Designing a minibinder against thioredoxin

The target was thioredoxin from Pseudomonadota: MADTSVPDFFQRFPMERVTTGELDAELARDDDRIVILFLWGRDCPNCDIAKRQILLTPERFAWPEVRWLHDNVYDDPKMATRFGLHGIPALFVFHRGKKLGRITSWPGADAFVDAVNRQIAATGATA

The starting minibinder was: MKIYVRLIKNGDKVFLEINEKSGYEYELIPINVDPDDEEEVRRLLEYVRKKYPGYEVIYIPPQ

Backbone model:
């Protein structure tokens, strides 16, 4: 598993790991937060950029209105099939079990934060 | 129903943002479109109109 250049990322910025088989139950929870599902894997320079930018300013990505999930799609390829992925990183956004949309590749920290803030405002999600 | 379309520059990369007012149709994806090329933008907007039939497509030019 020498497939990450950002060591201990998930210890330094915790996200809940979820497999394809677990995803429906996790999205069905009675939780008003926005769910962001971060799909990543090995040999992914844009995944590494995303992780590094998150670690540079982690407070910008730690919304109380957001629940972070993640999955390594090389270890769980059914997740890539489920979402019809053509590349990683891919971040899927949900609220109350409904898919709101996706952010693919990595658009940079500012654009990503603006996008999530718009989703929080539009949905009225609360912590 | 309205869909707002923006092209967002980040360095030398361009991203397409599609945002429906209620937040239930949202995409932010990389795209190979020159925002200063009127024909490329026109073709993009035709594609978006076909993808989202029944929506009024509103293009917000980059600043």
């Amino acid at each position: 598993m020498a497939d990450t250049s950002v060591p201990d990322f998930f210890q330094r910025f915790p996200m809940e790991r979820v497999t394809t088989g677990e995803l429906d139950a996790e999205l069905a929870r009675d939780d008003d937060r926005i769910v962001i599902l971060f799909l990543w894997g090995r040999d992914c320079p844009n995944c590494d950029i995303a992780k590094r930018q998150i670690l540079l300013t982690p407070e910008r990505f730690a919304w109380p209105e957001v629940r972070w999930l993640h999955d390594n799609v090389y270890d769980d390829p059914k997740m890539a099939t489920r979402f019809g992925l053509h590349g990683i990183p891919a971040l899927f956004v949900f609220h109350r079990g409904k898919k709101l949309g996706r952010i693919t590749s990595w658009p940079g920290a500012d654009a990503f934060v603006d996008a999530v803030n718009r989703q929080i405002a539009a949905t009225g999600a609360t912590a | 129903m309205k869909i707002y379309v923006r092209l967002i520059k980040n360095g030398d990369k361009v991203f397409l943002e599609i945002n429906e007012k209620s937040g239930y149709e949202y995409e932010l994806i990389p795209i190979n479109v020159d925002p200063d090329d009127e024909e490329e933008v026109r073709r993009l907007l035709e594609y978006v109109r076909k993808k989202y039939p029944g929506y009024e497509v509103i293009y917000i030019p980059p600043q």

No experimental measurements were used; all structures and binding effects are computational predictions.

The first variant carried Y26F, in the binder's third strand. The contacts of Tyr26 were unknown, since the starting design had no reliable pose. The prediction flagged Y26F as probably far tighter, and it became the incumbent, the best design so far. Phe26 packed against target Val93, Gly101, Ile103, Ala115 and Gln119, with a backbone hydrogen bond to Leu100. This largely nonpolar site probably suited a ring with no hydroxyl to bury.

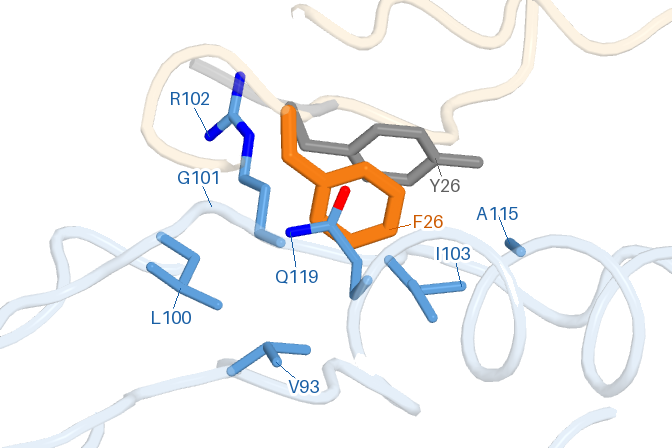
Y26F beside target Val93, Gly101, Ile103, Ala115 and Gln119, with the old side chain gray, the new one orange and target residues blue. In every panel, a dashed line is a polar contact in that particular model; the discussion ignores those that don't recur across predictions.

E25F/F26Y replaced a loop glutamate that grazed target Leu100 and put tyrosine back at the site by Ile103. It yielded a binder predicted to grip much less firmly than the incumbent. No dependable pose emerged. The returning hydroxyl was a plausible cause, given the starting design, although Phe25 may have contributed.

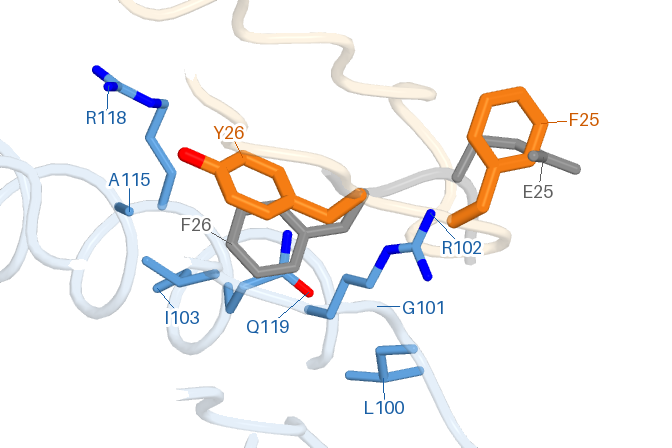
E25F/F26Y near target Leu100, Ile103, Ala115 and Gln119.

F26I put a branched aliphatic side chain in place of the ring lying against target Val93 and Ile103. Due to this edit, the modelled interaction was severely undermined. Ile26 nevertheless kept the ring's partners and added a backbone bond to target Arg102, while binder Asn19 reached Arg118. These contacts did not explain the loss; perhaps a flat ring fitted better over target Gly101.

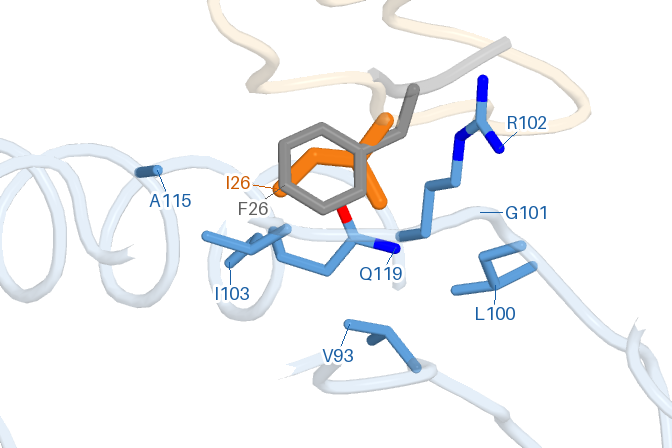
F26I among target Val93, Gly101, Arg102 and Ile103.

I8M/G23H changed a first-strand residue resting on target Ala111 and a loop glycine whose backbone bonded to target Gln119. Under these edits, predicted affinity held steady, and the incumbent was retained. Met8 still touched Ala111, and the His23 backbone bonded to target Lys98 instead. Binder Phe26 gained a backbone bond to Arg102, but packing on target Ser105, Leu100 and Ala115 diminished, so gains and losses may have cancelled.

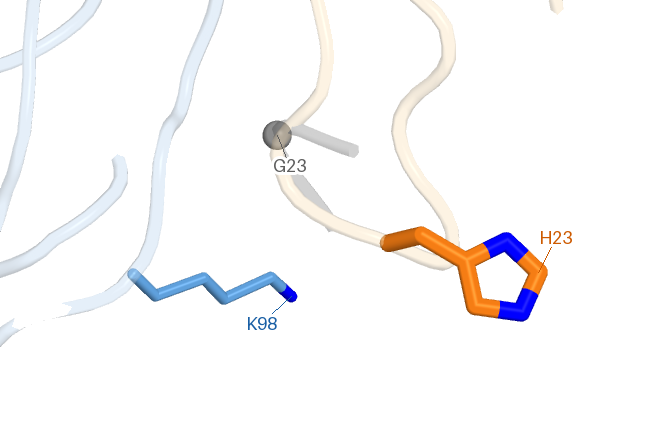
G23H near target Lys98, with the old binder laid onto the new pose.

E17Q/L28V altered two strand residues. Glu17 had packed on target Ala115 and formed a salt bridge with Arg118; Leu28 had packed on target Ile103 and Pro107, with backbone bonds to Arg102 and Thr104. The pair was flagged as probably looser than the incumbent. Val28 preserved those contacts, but Gln17 only brushed the target helix, and binder Arg6 left Arg118. Losing the charge pair was a likely cost, though the smaller valine could also have mattered.

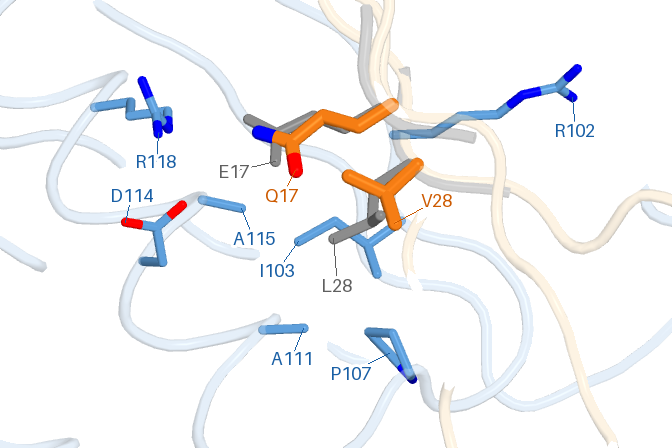
E17Q/L28V with target Ile103, Pro107, Ala115 and Arg118.

Y24L/F26T removed two aromatic rings, one against target Lys98 and Leu100, the other against Val93 and Ile103. The resulting binder was expected to hold the target far less firmly. It had no reliable pose. Small, polar threonine probably covered the Phe26 site poorly, but its effect could not be separated from that of Leu24.

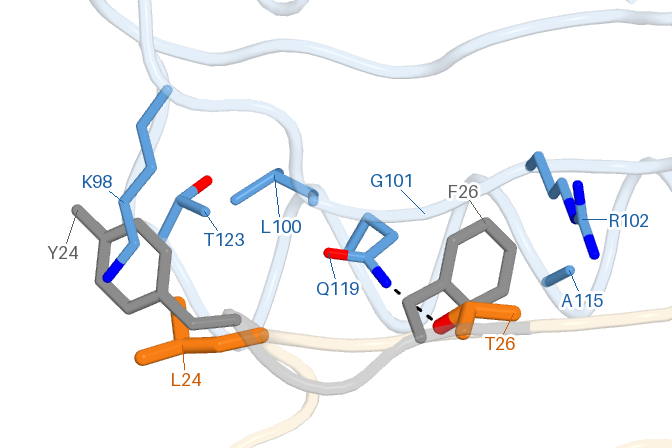
Y24L/F26T near target Lys98, Leu100, Gly101 and Ala115.

N10Y/I29M changed Asn10, a first-strand residue that packed on target Pro107 and bonded to its backbone, and Ile29, which lay against target Thr104. With these edits, the computed interaction was reinforced, and the variant became the incumbent. Tyr10 spread over target Trp106, Pro107 and Gly108 and hydrogen-bonded to Gln53, whereas Met29 scarcely met Thr104. Binder Phe26 gained packing and a backbone bond with Arg102, while Glu17, Gly23 and Tyr24 each lost a contact. Tyrosine's broader reach offered a plausible explanation, although neither edit was tested alone.

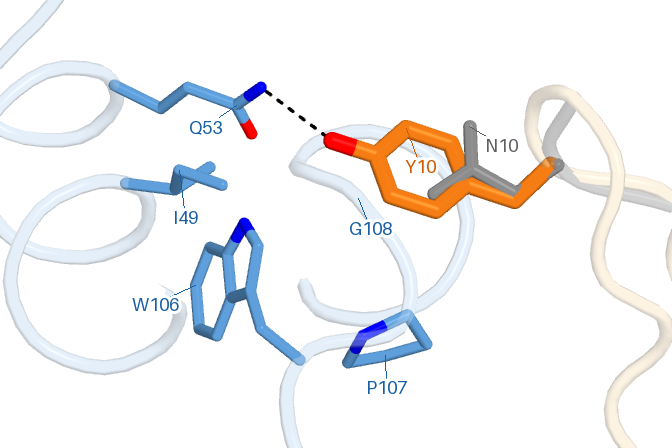
N10Y beside target Gln53, Trp106, Pro107 and Gly108.

L44I affected a residue in the binder's helix that made no persistent contact with the target. Under L44I, predicted affinity went down. Ile44 also stayed clear of the target, so contacts gave no explanation. A β-branched side chain, generally less favorable in a helix, may have disturbed the binder's own fold.

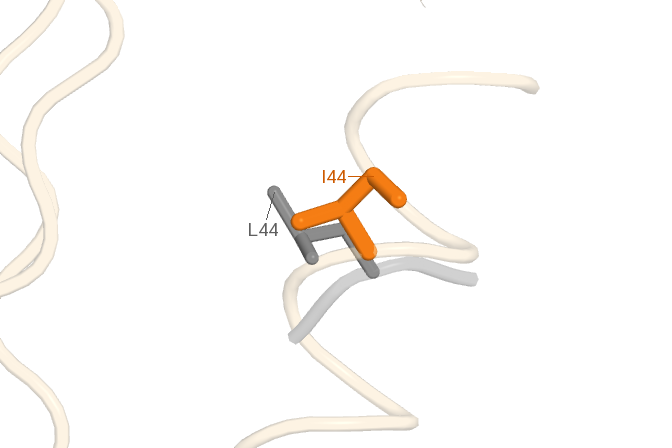
L44I, with no target residue close enough to be drawn.

F26D substituted a carboxylate for the ring that now touched target Val93, Leu100 through Ile103, and Gln119. It was flagged as probably far looser than the incumbent. The model found no convincing pose. Aspartate presumably surrendered the ring's packing while bringing a charge to a surface where shedding water would be costly.

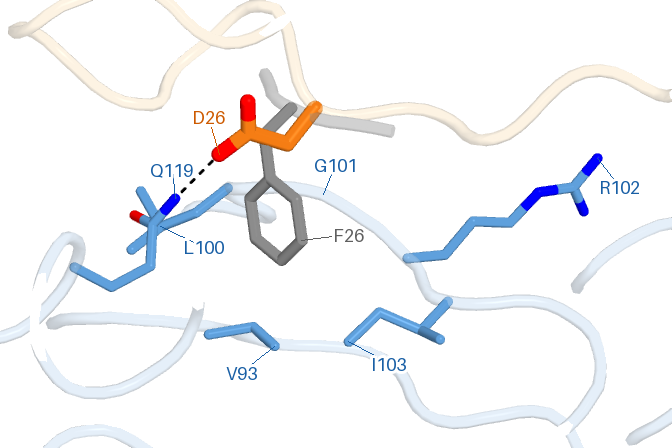
F26D among target Val93, Leu100, Ile103 and Gln119.

F15V/L28I changed the second-strand phenylalanine covering target Ser105, Trp106 and Pro107, and the leucine against target Ile103 and Pro107. It yielded a binder with a weaker predicted grip. Ile28 kept the leucine's contacts, but Val15 reached only Pro107, and the pose shifted. Binder Tyr10 traded its bond with target Gln53 for one with Asp114 and packing on Asp110 and Ala111, while binder Arg6 and Ile8 lost their packing. Reduced coverage of the target loop may have let the binder slide.

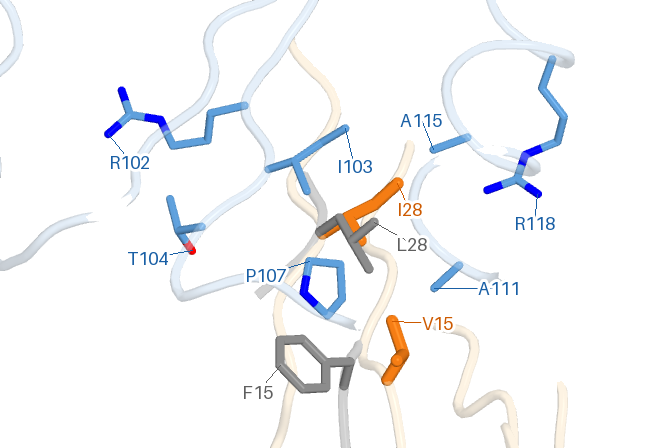
F15V/L28I near target Ile103, Thr104, Pro107 and Ala111.

F15W/Y24F enlarged the ring on the target's Ser105–Pro107 loop and removed the hydroxyl from Tyr24, which no longer had a steady partner. Due to these edits, the modelled interaction was greatly weakened. Trp15 retained Trp106 and Pro107, but both it and binder Pro30 lacked contact with Ser105; Phe24 merely grazed target Leu100. The indole may have been too bulky, though such modest contact changes did not fully account for the drop, and Phe24 could have shared responsibility.

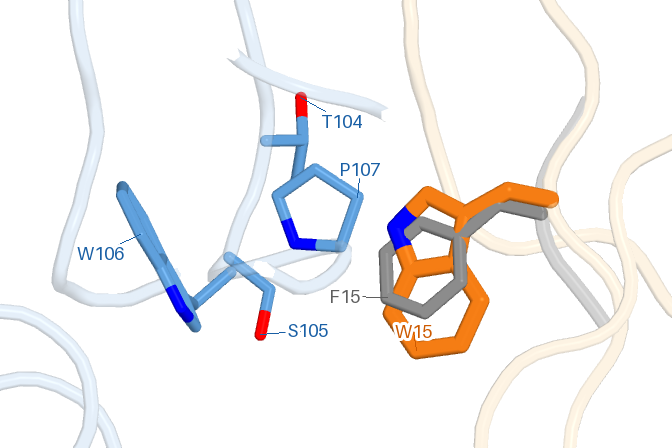
F15W beside target Thr104, Ser105, Trp106 and Pro107.

E27Q/L28K neutralized the third-strand glutamate paired with target Arg102 and placed a charge where leucine packed on target Ile103 and Pro107. Under this pair, expected affinity fell sharply. No trustworthy pose remained. Either the missing salt bridge or a lysine on a hydrophobic patch could have been responsible.

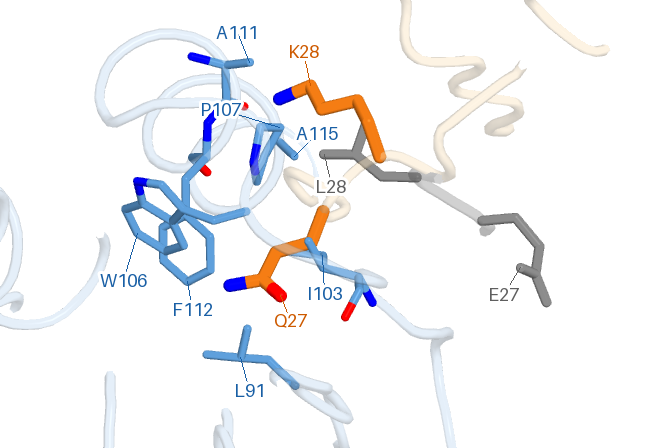
E27Q/L28K laid onto the earlier design's pose, near target Ile103, Trp106, Pro107 and Phe112.

R6M/F26M replaced a first-strand arginine that packed against target Arg118 despite their like charges, along with the ring on target Val93 and Ile103. The variant was flagged as probably much looser than the incumbent. Its pose was unresolved. Any relief of repulsion was evidently insufficient. Flexible methionine may have been a poor substitute for the ring, although the loss of Arg6 was not assessed separately.

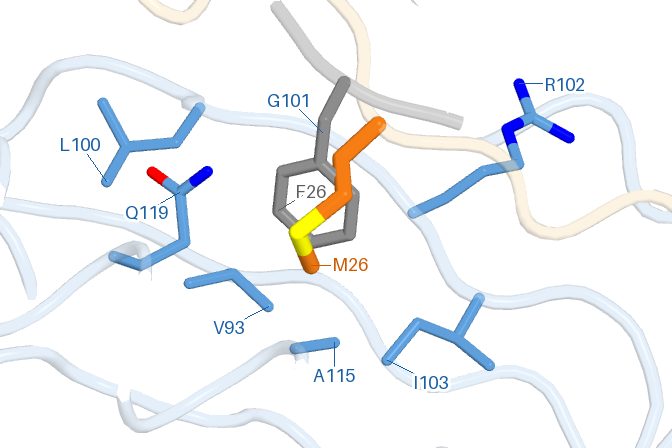
F26M among target Val93, Gly101, Ile103 and Ala115.

F15V alone shortened the side chain spanning target Ser105, Trp106 and Pro107. It gave a binder predicted to grip less firmly than the incumbent. Val15 touched only Pro107, and the pose moved as it had with F15V/L28I, binder Tyr10 again leaving target Gln53 for Asp114. The valine was therefore sufficient for that shift, suggesting that Phe15 helped hold the binder in register.

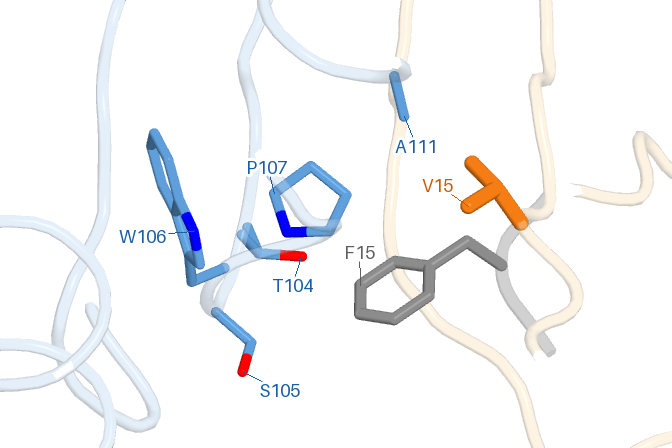
F15V beside target Ser105, Trp106, Pro107 and Ala111.

Y10M exchanged the tyrosine that bonded to target Gln53 and covered Trp106, Pro107 and Gly108. Due to Y10M, the computed interaction was undermined. Met10 packed only on Pro107. Binder Glu17, Tyr24 and Phe26 regained earlier contacts, while Phe26 lost packing on target Leu100 and Arg102. Methionine probably supplied too little surface, and it lacked a hydroxyl for Gln53.

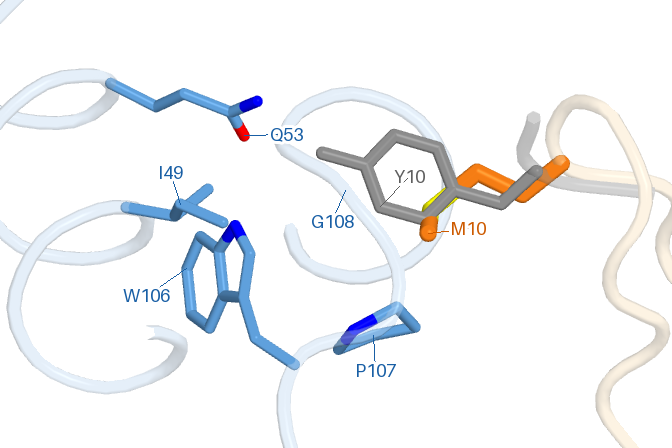
Y10M near target Gln53, Trp106, Pro107 and Gly108.

Y10K/L28Y replaced the ring on the target's Trp106–Gly108 loop and enlarged the leucine against target Ile103 and Pro107. Under these edits, predicted affinity dropped steeply. The binder could not be placed reliably. Lysine may have forfeited the ring's packing, or Tyr28 may have crowded its site; the variant did not distinguish these causes.

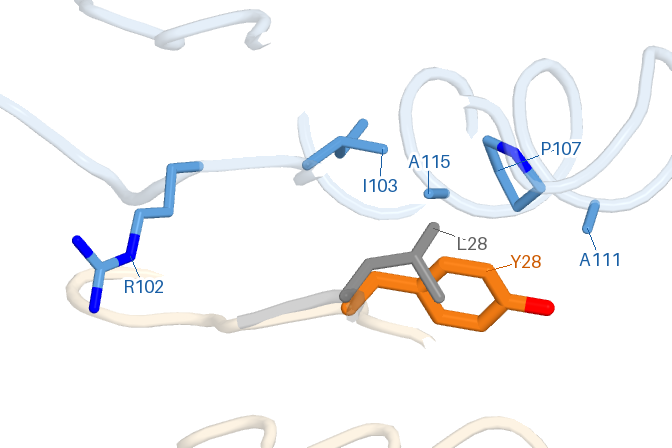
L28Y near target Ile103, Pro107, Ala111 and Ala115.

Y10L put leucine where tyrosine had linked target Gln53 with the Trp106–Gly108 loop. It was flagged as probably looser than the incumbent. Leu10 touched Pro107 and Gly108 but missed Trp106 and Gln53. Binder Phe15 also lost target Ser105, and the salt bridge from binder Glu27 to Arg102 disappeared. As with methionine, hydrophobicity alone seemed unable to replace tyrosine's ring and hydroxyl.

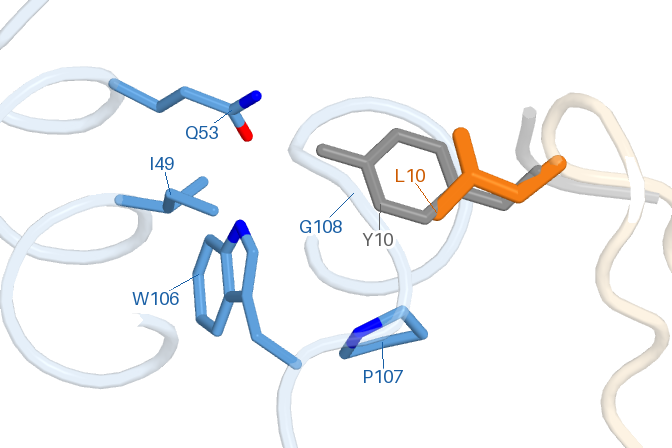
Y10L beside target Gln53, Trp106, Pro107 and Gly108.

The best design overall carried N10Y/Y26F/I29M, had a confidently modelled interface, and was predicted to bind far more tightly than the start: MKIYVRLIKYGDKVFLEINEKSGYEFELMPINVDPDDEEEVRRLLEYVRKKYPGYEVIYIPPQ

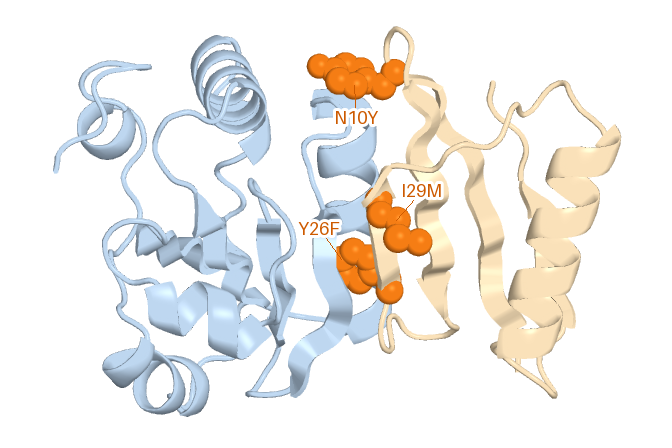
The whole final complex, with the target pale blue, the binder pale orange and side chains that differ from the start as orange spheres.

Taken together, the predictions favored a binder strand paired with the target backbone at Leu100, Arg102 and Thr104, through binder positions 26 and 28. Position 26 was the most demanding: phenylalanine suited the surface around target Val93, Gly101 and Ile103, and every alternative, alone or with another edit, was modelled as far weaker. Position 28 appeared to suit an aliphatic residue such as leucine against Ile103 and Pro107, although it was never varied alone.

On the target's Ser105–Gly108 loop, the predictions favored phenylalanine at binder position 15 and tyrosine at position 10, where it also reached Gln53. Binder Glu17 and Glu27 complemented target Arg118 and Arg102, with evidence only from paired edits, while Ile8 and Pro30 added packing on Ala111 and on Thr104 and Ser105, respectively. The predictions argued against polar or nonaromatic residues at 26, smaller side chains at 10 and 15, and isoleucine at helix position 44, and more tentatively against tryptophan at 15, charge or extra bulk at 28, and neutralizing either glutamate.